A minibinder against the response regulatory domain of Clavispora lusitaniae stress response regulator protein 1

The surface this binder covers on stress response regulator protein 1 is a hydrophobic patch of helix and strand residues in the response regulatory domain, with polar and charged groups around its rim. All structures here are computed, and every gain, loss or tie is an estimate, not a measurement.

Target sequence: SFLLVDDNEINLRIFRRMLLKLFPNASVRTVQESASVEISHRTLSHYHLIFLDIEMPIVTGTEIASKVRSSRELDQVGLIAVTTKYLCADLELYEKLGFDFTFRKPVEYPTNYILQKIEQ

Starting binder, 92 residues: SEKAKKVIKAARKFLKGKISRKEARKIIKEVFPDDPIAYFNAQFAFLMVAAKLMQHAEKEGPDVYNSDKHLPEYMSVYEQGMAIAAAMNGNN

Predicted structure:
């Protein structure tokens, strides 16, 4: 089960397609409003991996990351940051905040390009 | 590939609680000691393999972490994860 949190519908579509290619029978939940994300052990424990757009209100993204990394029950939940801020200092910050990986936000032609690379 | 099997082994150990998140990251770095791009991409591949392992454990129980029943699938997910990370981040 996967959670995608991003206010940009295009990003949600790209990551959803990527995940369903790798996990055809997976449950992929998308949320466009970060305030709609319930921050609780019970809710978050359902997800294997959470993609967070950290250019939403940064407080919401850091609250989710902090909750996950402060809980032993959620230690196996993966956290992926999605952001346009992709300098070395930014990546170091996201790692300190508990993110396992960071994607640069997709540009205009990401879906076909990404799918083509996967098939190679 | 031998490197893929090492990353998969790290994911199995992590999910069994035998190694920490930091220890898993260190193992992955040691798999790619002279290739920082591959190391970076393998961090994503690790997450994808871990997600696939957890998916099977939900259906089959945690003993599946010790089984080679789904090893070809883990190898495929690893390779796709490496390719996706390279494509989306411009081979950073």
């Amino acid at each position: 089960s996967f959670l995608l949190v991003d206010d940009n519908e295009i990003n949600l579509r790209i990551f959803r397609r990527m995940l369903l290619k790798l996990f055809p029978n997976a449950s992929v939940r998308t949320v466009q409003e970060s305030a709609s994300v319930e921050i609780s052990h019970r809710t978050l424990s359902h997800y294997h991996l959470i993609f967070l757009d950290i250019e939403m209100p940064i407080v919401t993204g850091t609250e989710i990351a902090s909750k996950v990394r402060s809980s032993r029950e959620l230690d196996q939940v993966g956290l992926i940051a999605v952001t346009t801020k992709y300098l070395c200092a930014d990546l170091e910050l996201y790692e300190k905040l508990g993110f396992d990986f960071t994607f640069r936000k997709p540009v205009e032609y990401p879906t076909n390009y990404i799918l083509q690379k996967i098939e190679q | 590939s031998e490197k893929a099997k090492k990353v998969i082994k790290a994911a199995r150990k992590f999910l069994k609680g035998k190694i920490s998140r930091k220890e898993a990251r260190k193992i992955i770095k040691e798999v790619f000691p002279d290739d920082p791009i591959a190391y970076f991409n393998a961090q994503f591949a690790f997450l994808m393999v871990a997600a696939k392992l957890m998916q099977h454990a939900e259906k089959e129980g945690p003993d599946v972490y010790n089984s080679d029943k789904h090893l070809p699938e883990y190898m495929s997910v690893y390779e796709q994860g490496m390719a996706i990370a390279a494509a989306m981040n411009g081979n950073n």

At the start, binder helix 3 lies across target L22, F23, L49, I80 and F101, while helix 5 covers target M18, F103 and I118. Helices 1 and 2 meet the rim at target D75, Q76, E95 and D100. Each round edits the binder, building on the running best, and is compared with that design.

Round 1 makes F14→R + M48→R + K52→V and ranks worse, so the starting design stays. In helix 1, binder R14 trades contact with target Q76 for a salt bridge to D75. In helix 3, R48 keeps target F23 but loses L22, and V52 has no steady partner. Placing a charge against hydrophobic residues may be the cost, though no edit is isolated.

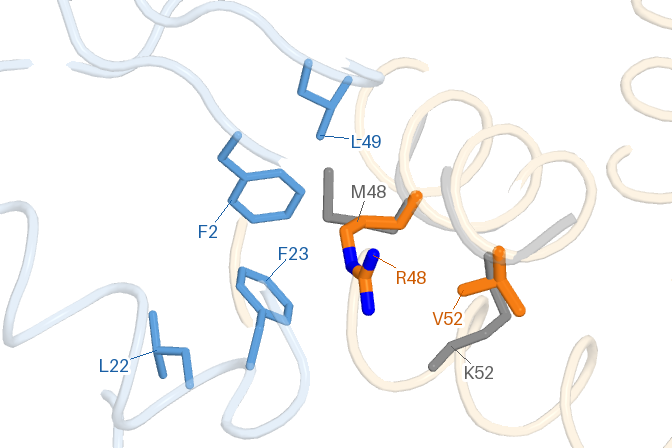
M48→R + K52→V near target F2, L22, F23 and L49, with old side chains gray, new ones orange and target residues blue. Only one of the repeated predictions is pictured each time, with dashes for its possible hydrogen bonds; the text follows the consensus of the predictions, so the two can differ.

Round 2, M54→K in helix 3, scores above the start and becomes the running best. Lysine lies against target H48 as methionine did, and its charged tip may better suit the rim. Elsewhere, binder R25 gains a hydrogen bond to the backbone of target F99, while binder N92 leaves target Y86.

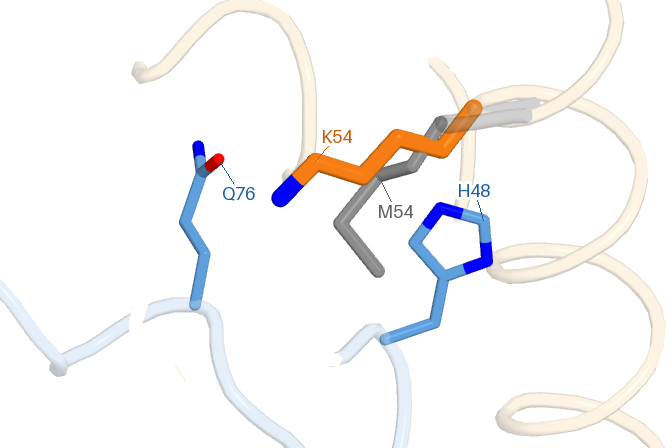
M54→K beside target H48 and Q76.

With F40→R + F44→Y + I84→M in round 3, predicted binding is stronger, and all three edits carry forward. Binder F40 only grazed target F101, whereas R40 rests against target L91. Binder Y44 keeps the ring's contacts with target M18, I80, F101 and F103. In helix 5, M84 holds target M18 and exchanges L22 and I118 for P110. The credit belongs to the set.

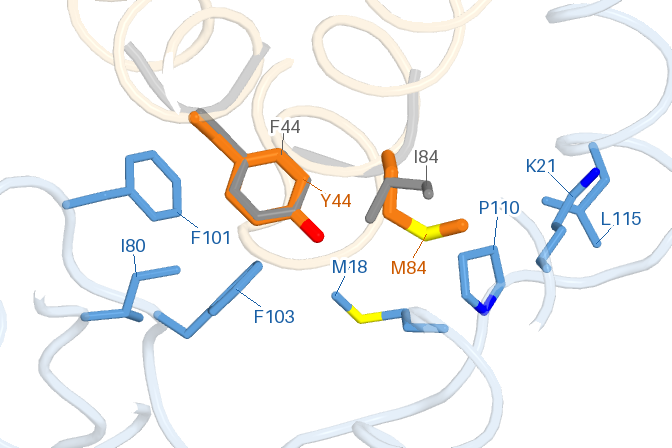
F44→Y + I84→M among target M18, I80, F101, F103 and P110.

Round 4 brings Q43→N + L47→Q, which outperforms the running best in silico and replaces it. In helix 3, N43 only brushes target D100, while Q47 keeps target L49 and D100 but gives up I80. An amide may suit the neighbouring aspartate better than leucine does. New hydrogen bonds could also contribute, linking binder R21 to target D75 and binder R25 and Y39 to target E95.

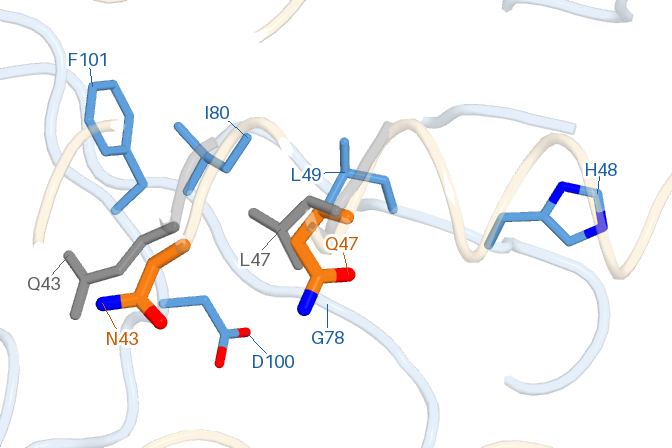
Q43→N + L47→Q near target L49, I80, D100 and F101.

In round 5, N43→Q + Y44→F ranks worse and is dropped. Binder Q43 makes only glancing contact, and F44 adds target M18 and F51 to the ring's neighbours. However, the rim hydrogen bonds gained in round 4 disappear, which may outweigh the extra hydrophobic contact.

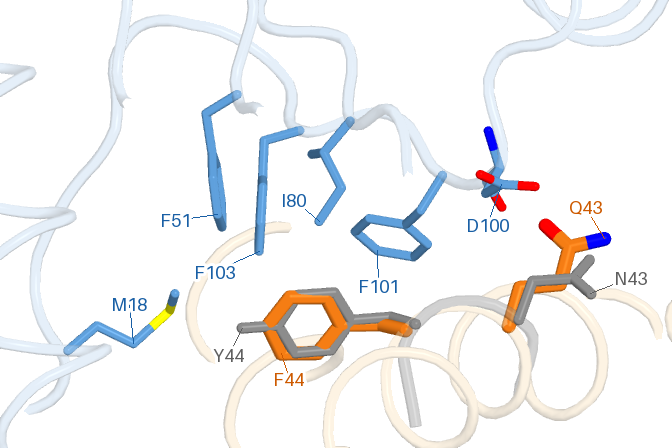
N43→Q + Y44→F with target M18, F51, I80, D100, F101 and F103.

Round 6 tests Y44→F alone, and the modelled interaction gets weaker. Phenylalanine again reaches target M18, but binder Y39 and N89 lose packing against target E95 and Y86, respectively. Tyrosine stays. Its hydroxyl shows no hydrogen bond to the target, so it may help indirectly, through how the binder sits.

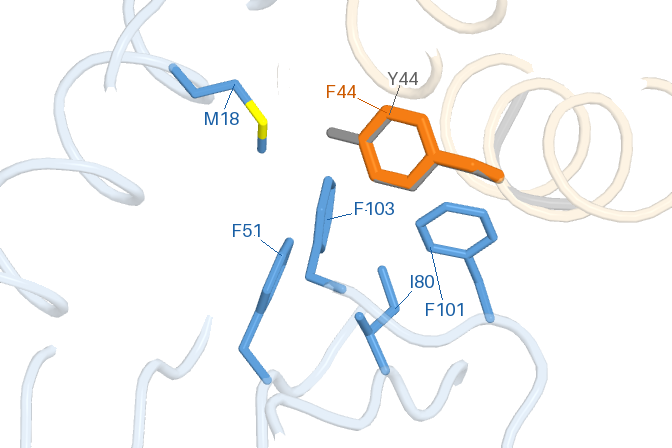
Y44→F among target M18, F51, I80, F101 and F103.

Round 7, Q47→H + M84→F, scores below the running best and is set aside. Binder H47 retains target L49 and D100. F84 leaves target P110 and spreads onto F15, F103 and Y109, while binder M88 loses target M18. The rigid ring may displace its neighbour in helix 5.

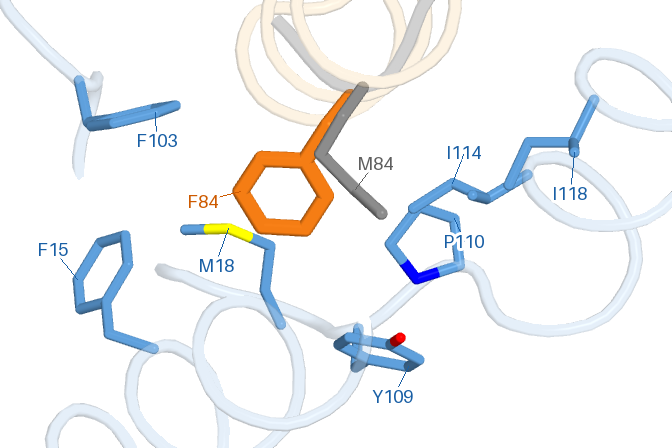
M84→F near target F15, M18, F103, Y109 and P110.

Round 8 makes M48→D, which ranks far worse and is discarded. Binder M48 lay against target L19 and L22, and the variant cannot be placed reliably on the target. The likely reason is the cost of stripping water from a carboxylate to set it between leucines.

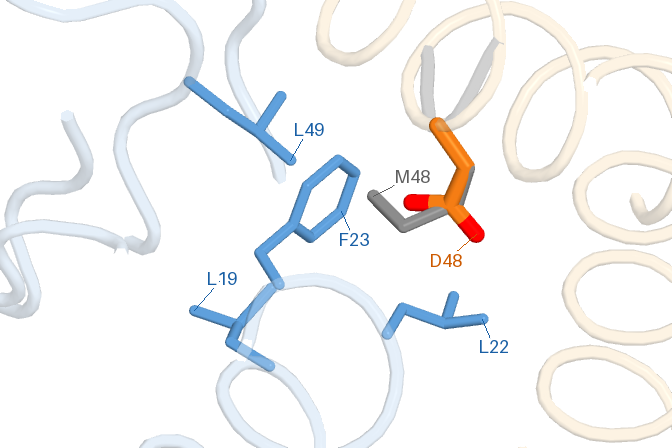
M48→D laid onto the earlier design's pose, with target L19, L22, F23 and L49.

In round 9, R40→K + K54→A + Q55→I underperforms in silico and is not kept. Along helix 3, K40 and A54 only skim target L91 and H48, where the longer side chains rested. Binder I55 gains target F23 and H48, apparently without compensating, though any of the edits could be responsible.

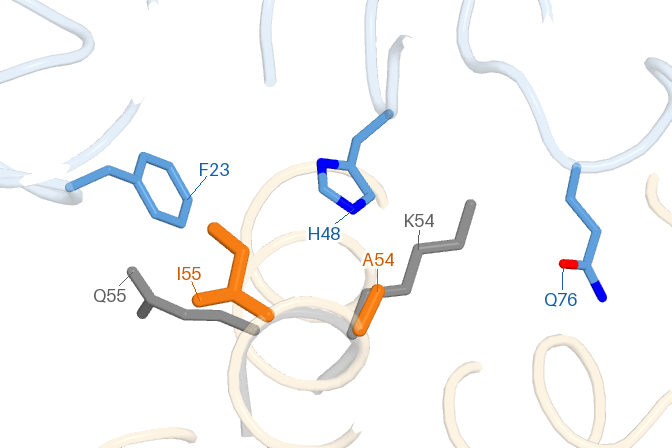
K54→A + Q55→I beside target F23, H48 and Q76.

Round 10, E58→A, scores about level, leaving the running best unchanged. Alanine removes this helix 3 position's hydrogen bond to target H48 and makes no steady contact. That bond seems to be worth little, perhaps because water can replace it.

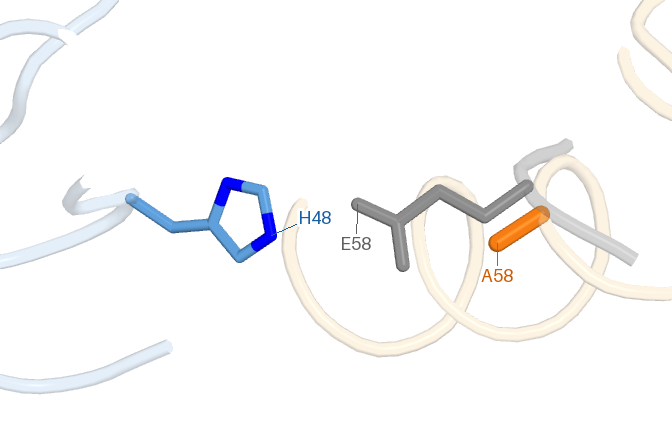
E58→A beside target H48.

With R21→A in round 11, predicted binding is weaker, so arginine stays. From helix 2, R21 formed salt bridges with target D75 and D100, whereas alanine has no lasting contact. Pairing with these acids appears to outweigh the repulsion from nearby target R69.

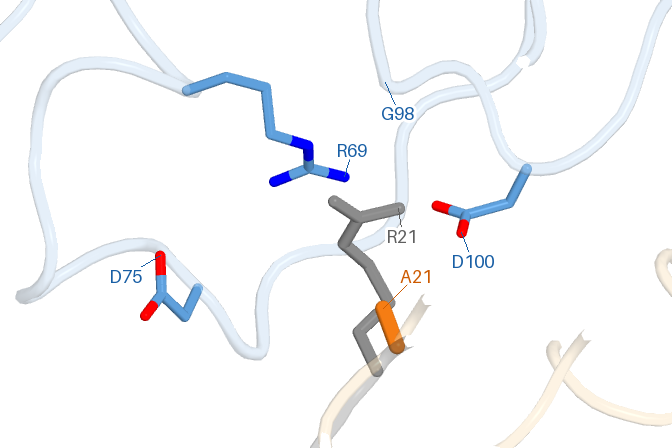
R21→A near target R69, D75, G98 and D100.

Round 12 tries F14→Q + L15→M in helix 1, ranks about the same and is not adopted. Binder Q14 loses the ring's packing against target Q76 but keeps the backbone hydrogen bond, and position 15 remains marginal. Binder R21 also loses its salt bridge to target D75 without evident cost.

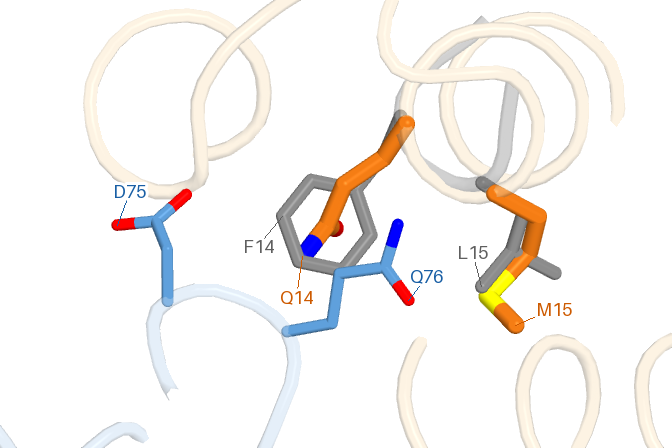
F14→Q + L15→M beside target D75 and Q76.

Round 13, L15→G + Q47→M + A87→S, scores below the running best and is dropped. Binder M47 adds target G78 and I80, binder G15 loses a faint contact with target Q76, and binder S87 stays peripheral. Losing the polar group at 47 could matter, as could placing glycine and serine in helices, which they tend to destabilize.

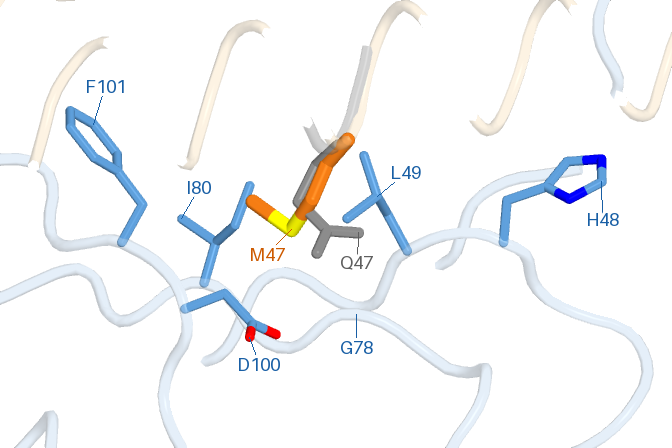
Q47→M among target L49, G78, I80 and D100.

In round 14, L15→N + Q47→H roughly ties with the running best, which stays. Binder N15 has no steady partner, while H47 keeps target L49 and D100 and adds a backbone hydrogen bond to target H48. Histidine thus seems tolerated, pointing to M84→F as the likelier cost in round 7.

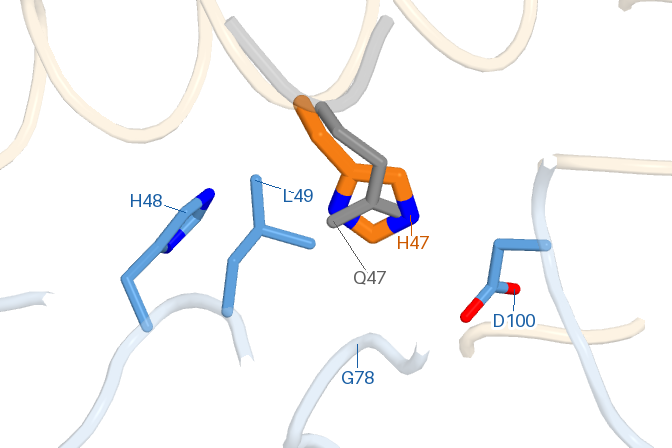
Q47→H near target H48, L49, G78 and D100.

Round 15 makes G17→H + M88→D, and the modelled interaction gets much weaker. Neither edit is kept. In a binder loop, H17 gains a hydrogen bond to target Q76. In helix 5, D88 bonds to the backbone of target R104 but loses M18 and P110. Replacing hydrophobic cover with a charge probably dominates, although binder R25 also loses contacts with target E95.

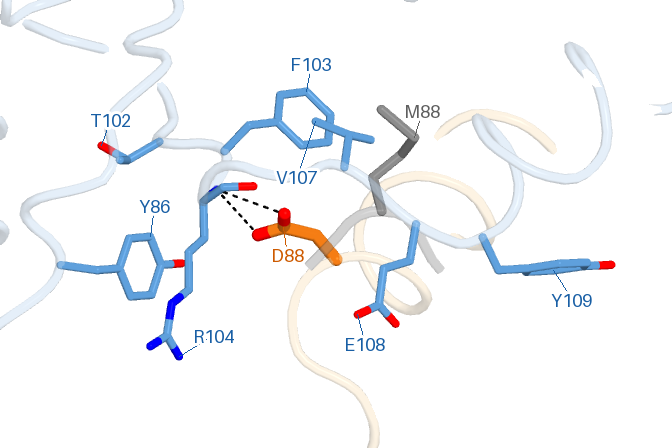
M88→D near target Y86, T102, F103, R104 and Y109.

Round 16, E58→Q + N89→F, ranks far worse and is discarded. Binder Q58 loses the hydrogen bond to target H48, which was dispensable in round 10, so N89→F is the likelier cause. The asparagine in helix 5 bonded to target Y86 and the backbone of T102 and R104. A phenyl ring cannot replace those bonds and finds no stable contact.

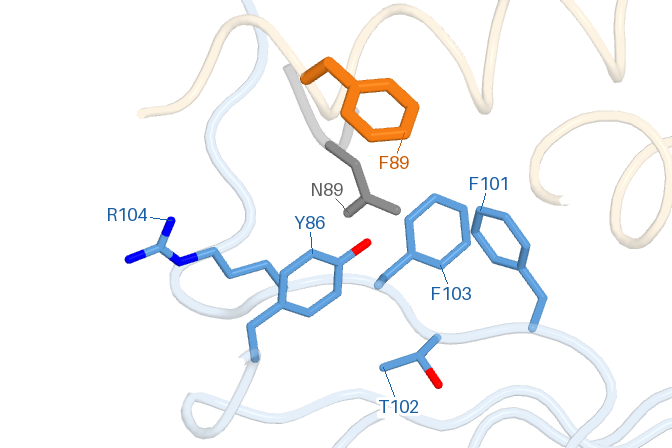
N89→F with target Y86, F101, T102, F103 and R104.

In round 17, A85→I scores far below the running best, so alanine stays in helix 5. Isoleucine touches target F103 as well as F101, and binder R40 gains hydrogen bonds, but binder R25 and Y39 lose theirs to target E95. The branched side chain may be too bulky for this close approach and shift the binder.

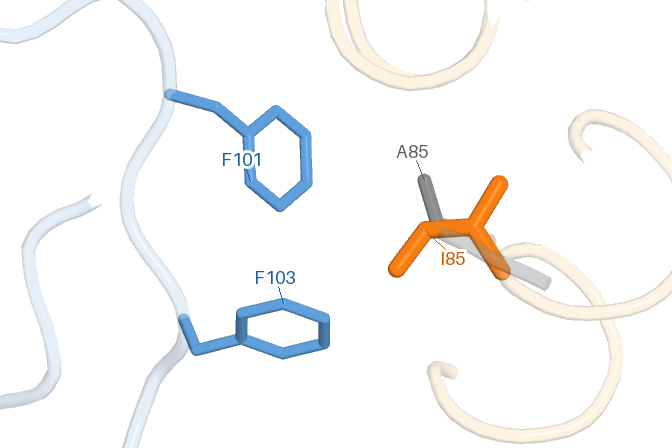
A85→I against target F101 and F103.

Round 18 introduces Q55→W in helix 3, which underperforms in silico and is not kept. Glutamine grazed target F23, and tryptophan merely grazes target H48. Binder Y39 loses packing against target E95 while other contacts appear, so the contacts offer no clear explanation.

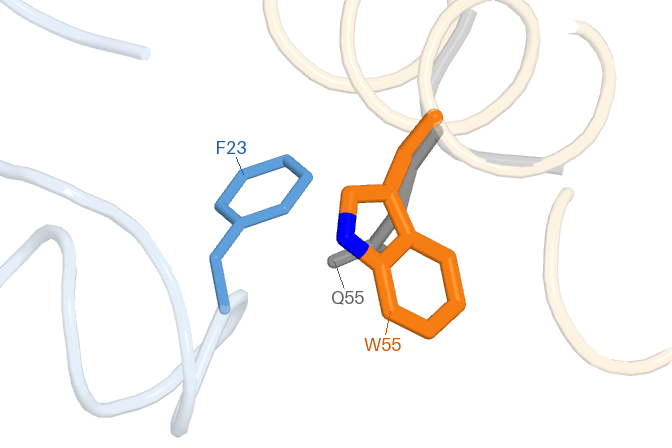
Q55→W beside target F23.

With K52→Q in round 19, predicted binding is essentially unchanged, and lysine stays. Glutamine in helix 3 still lies against target F23 but loses the hydrogen bond to the backbone of target L22. Neither that bond nor the charge appears essential.

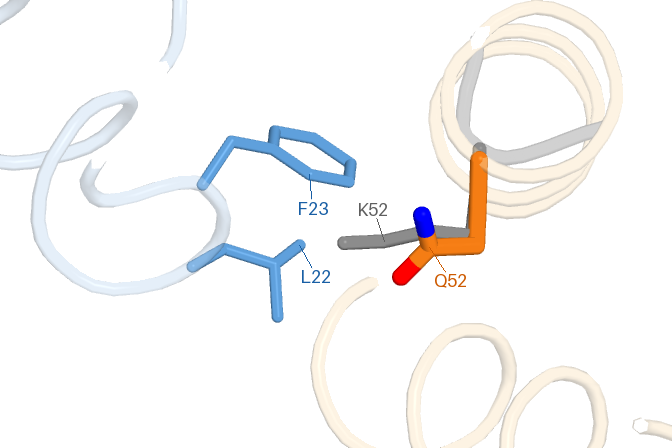
K52→Q beside target L22 and F23.

The best design overall is that of round 4, carrying F40→R + Q43→N + F44→Y + L47→Q + M54→K + I84→M. It ranks far better than the start, and its interface is predicted with confidence.

Final binder: SEKAKKVIKAARKFLKGKISRKEARKIIKEVFPDDPIAYRNANYAFQMVAAKLKQHAEKEGPDVYNSDKHLPEYMSVYEQGMAMAAAMNGNN

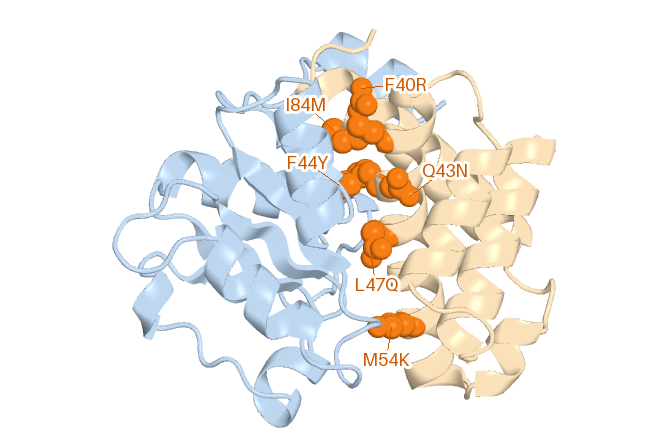
The final complex, with the target pale blue, the binder pale orange and side chains that differ from the start as orange spheres.

The predictions favor a closely fitted hydrophobic centre on binder helices 3 and 5. That means tyrosine over phenylalanine at 44, against target I80, F101 and F103, and a small residue at 85, against target F101. Methionine serves at binder 48, on target L19 and L22, and at binder 84 and 88, on target M18 and P110, although the evidence for the latter pair comes from combined edits.

Around this centre, they favor binder R21 facing target D75 and D100 and, by inference, binder N89 bonding to target Y86, T102 and R104. Binder K54 and a polar residue at 47 also fit, and weakened contact from binder R25 or Y39 to target E95 accompanies many losses. Binder positions 14, 15, 52 and 58 accept some substitution. The predictions disfavor charge at 48 and probably 88, bulk at 85, tryptophan at 55, and probably phenylalanine at 84 or 89. Extra hydrophobic contact repeatedly fails to pay when rim contacts are lost along with it.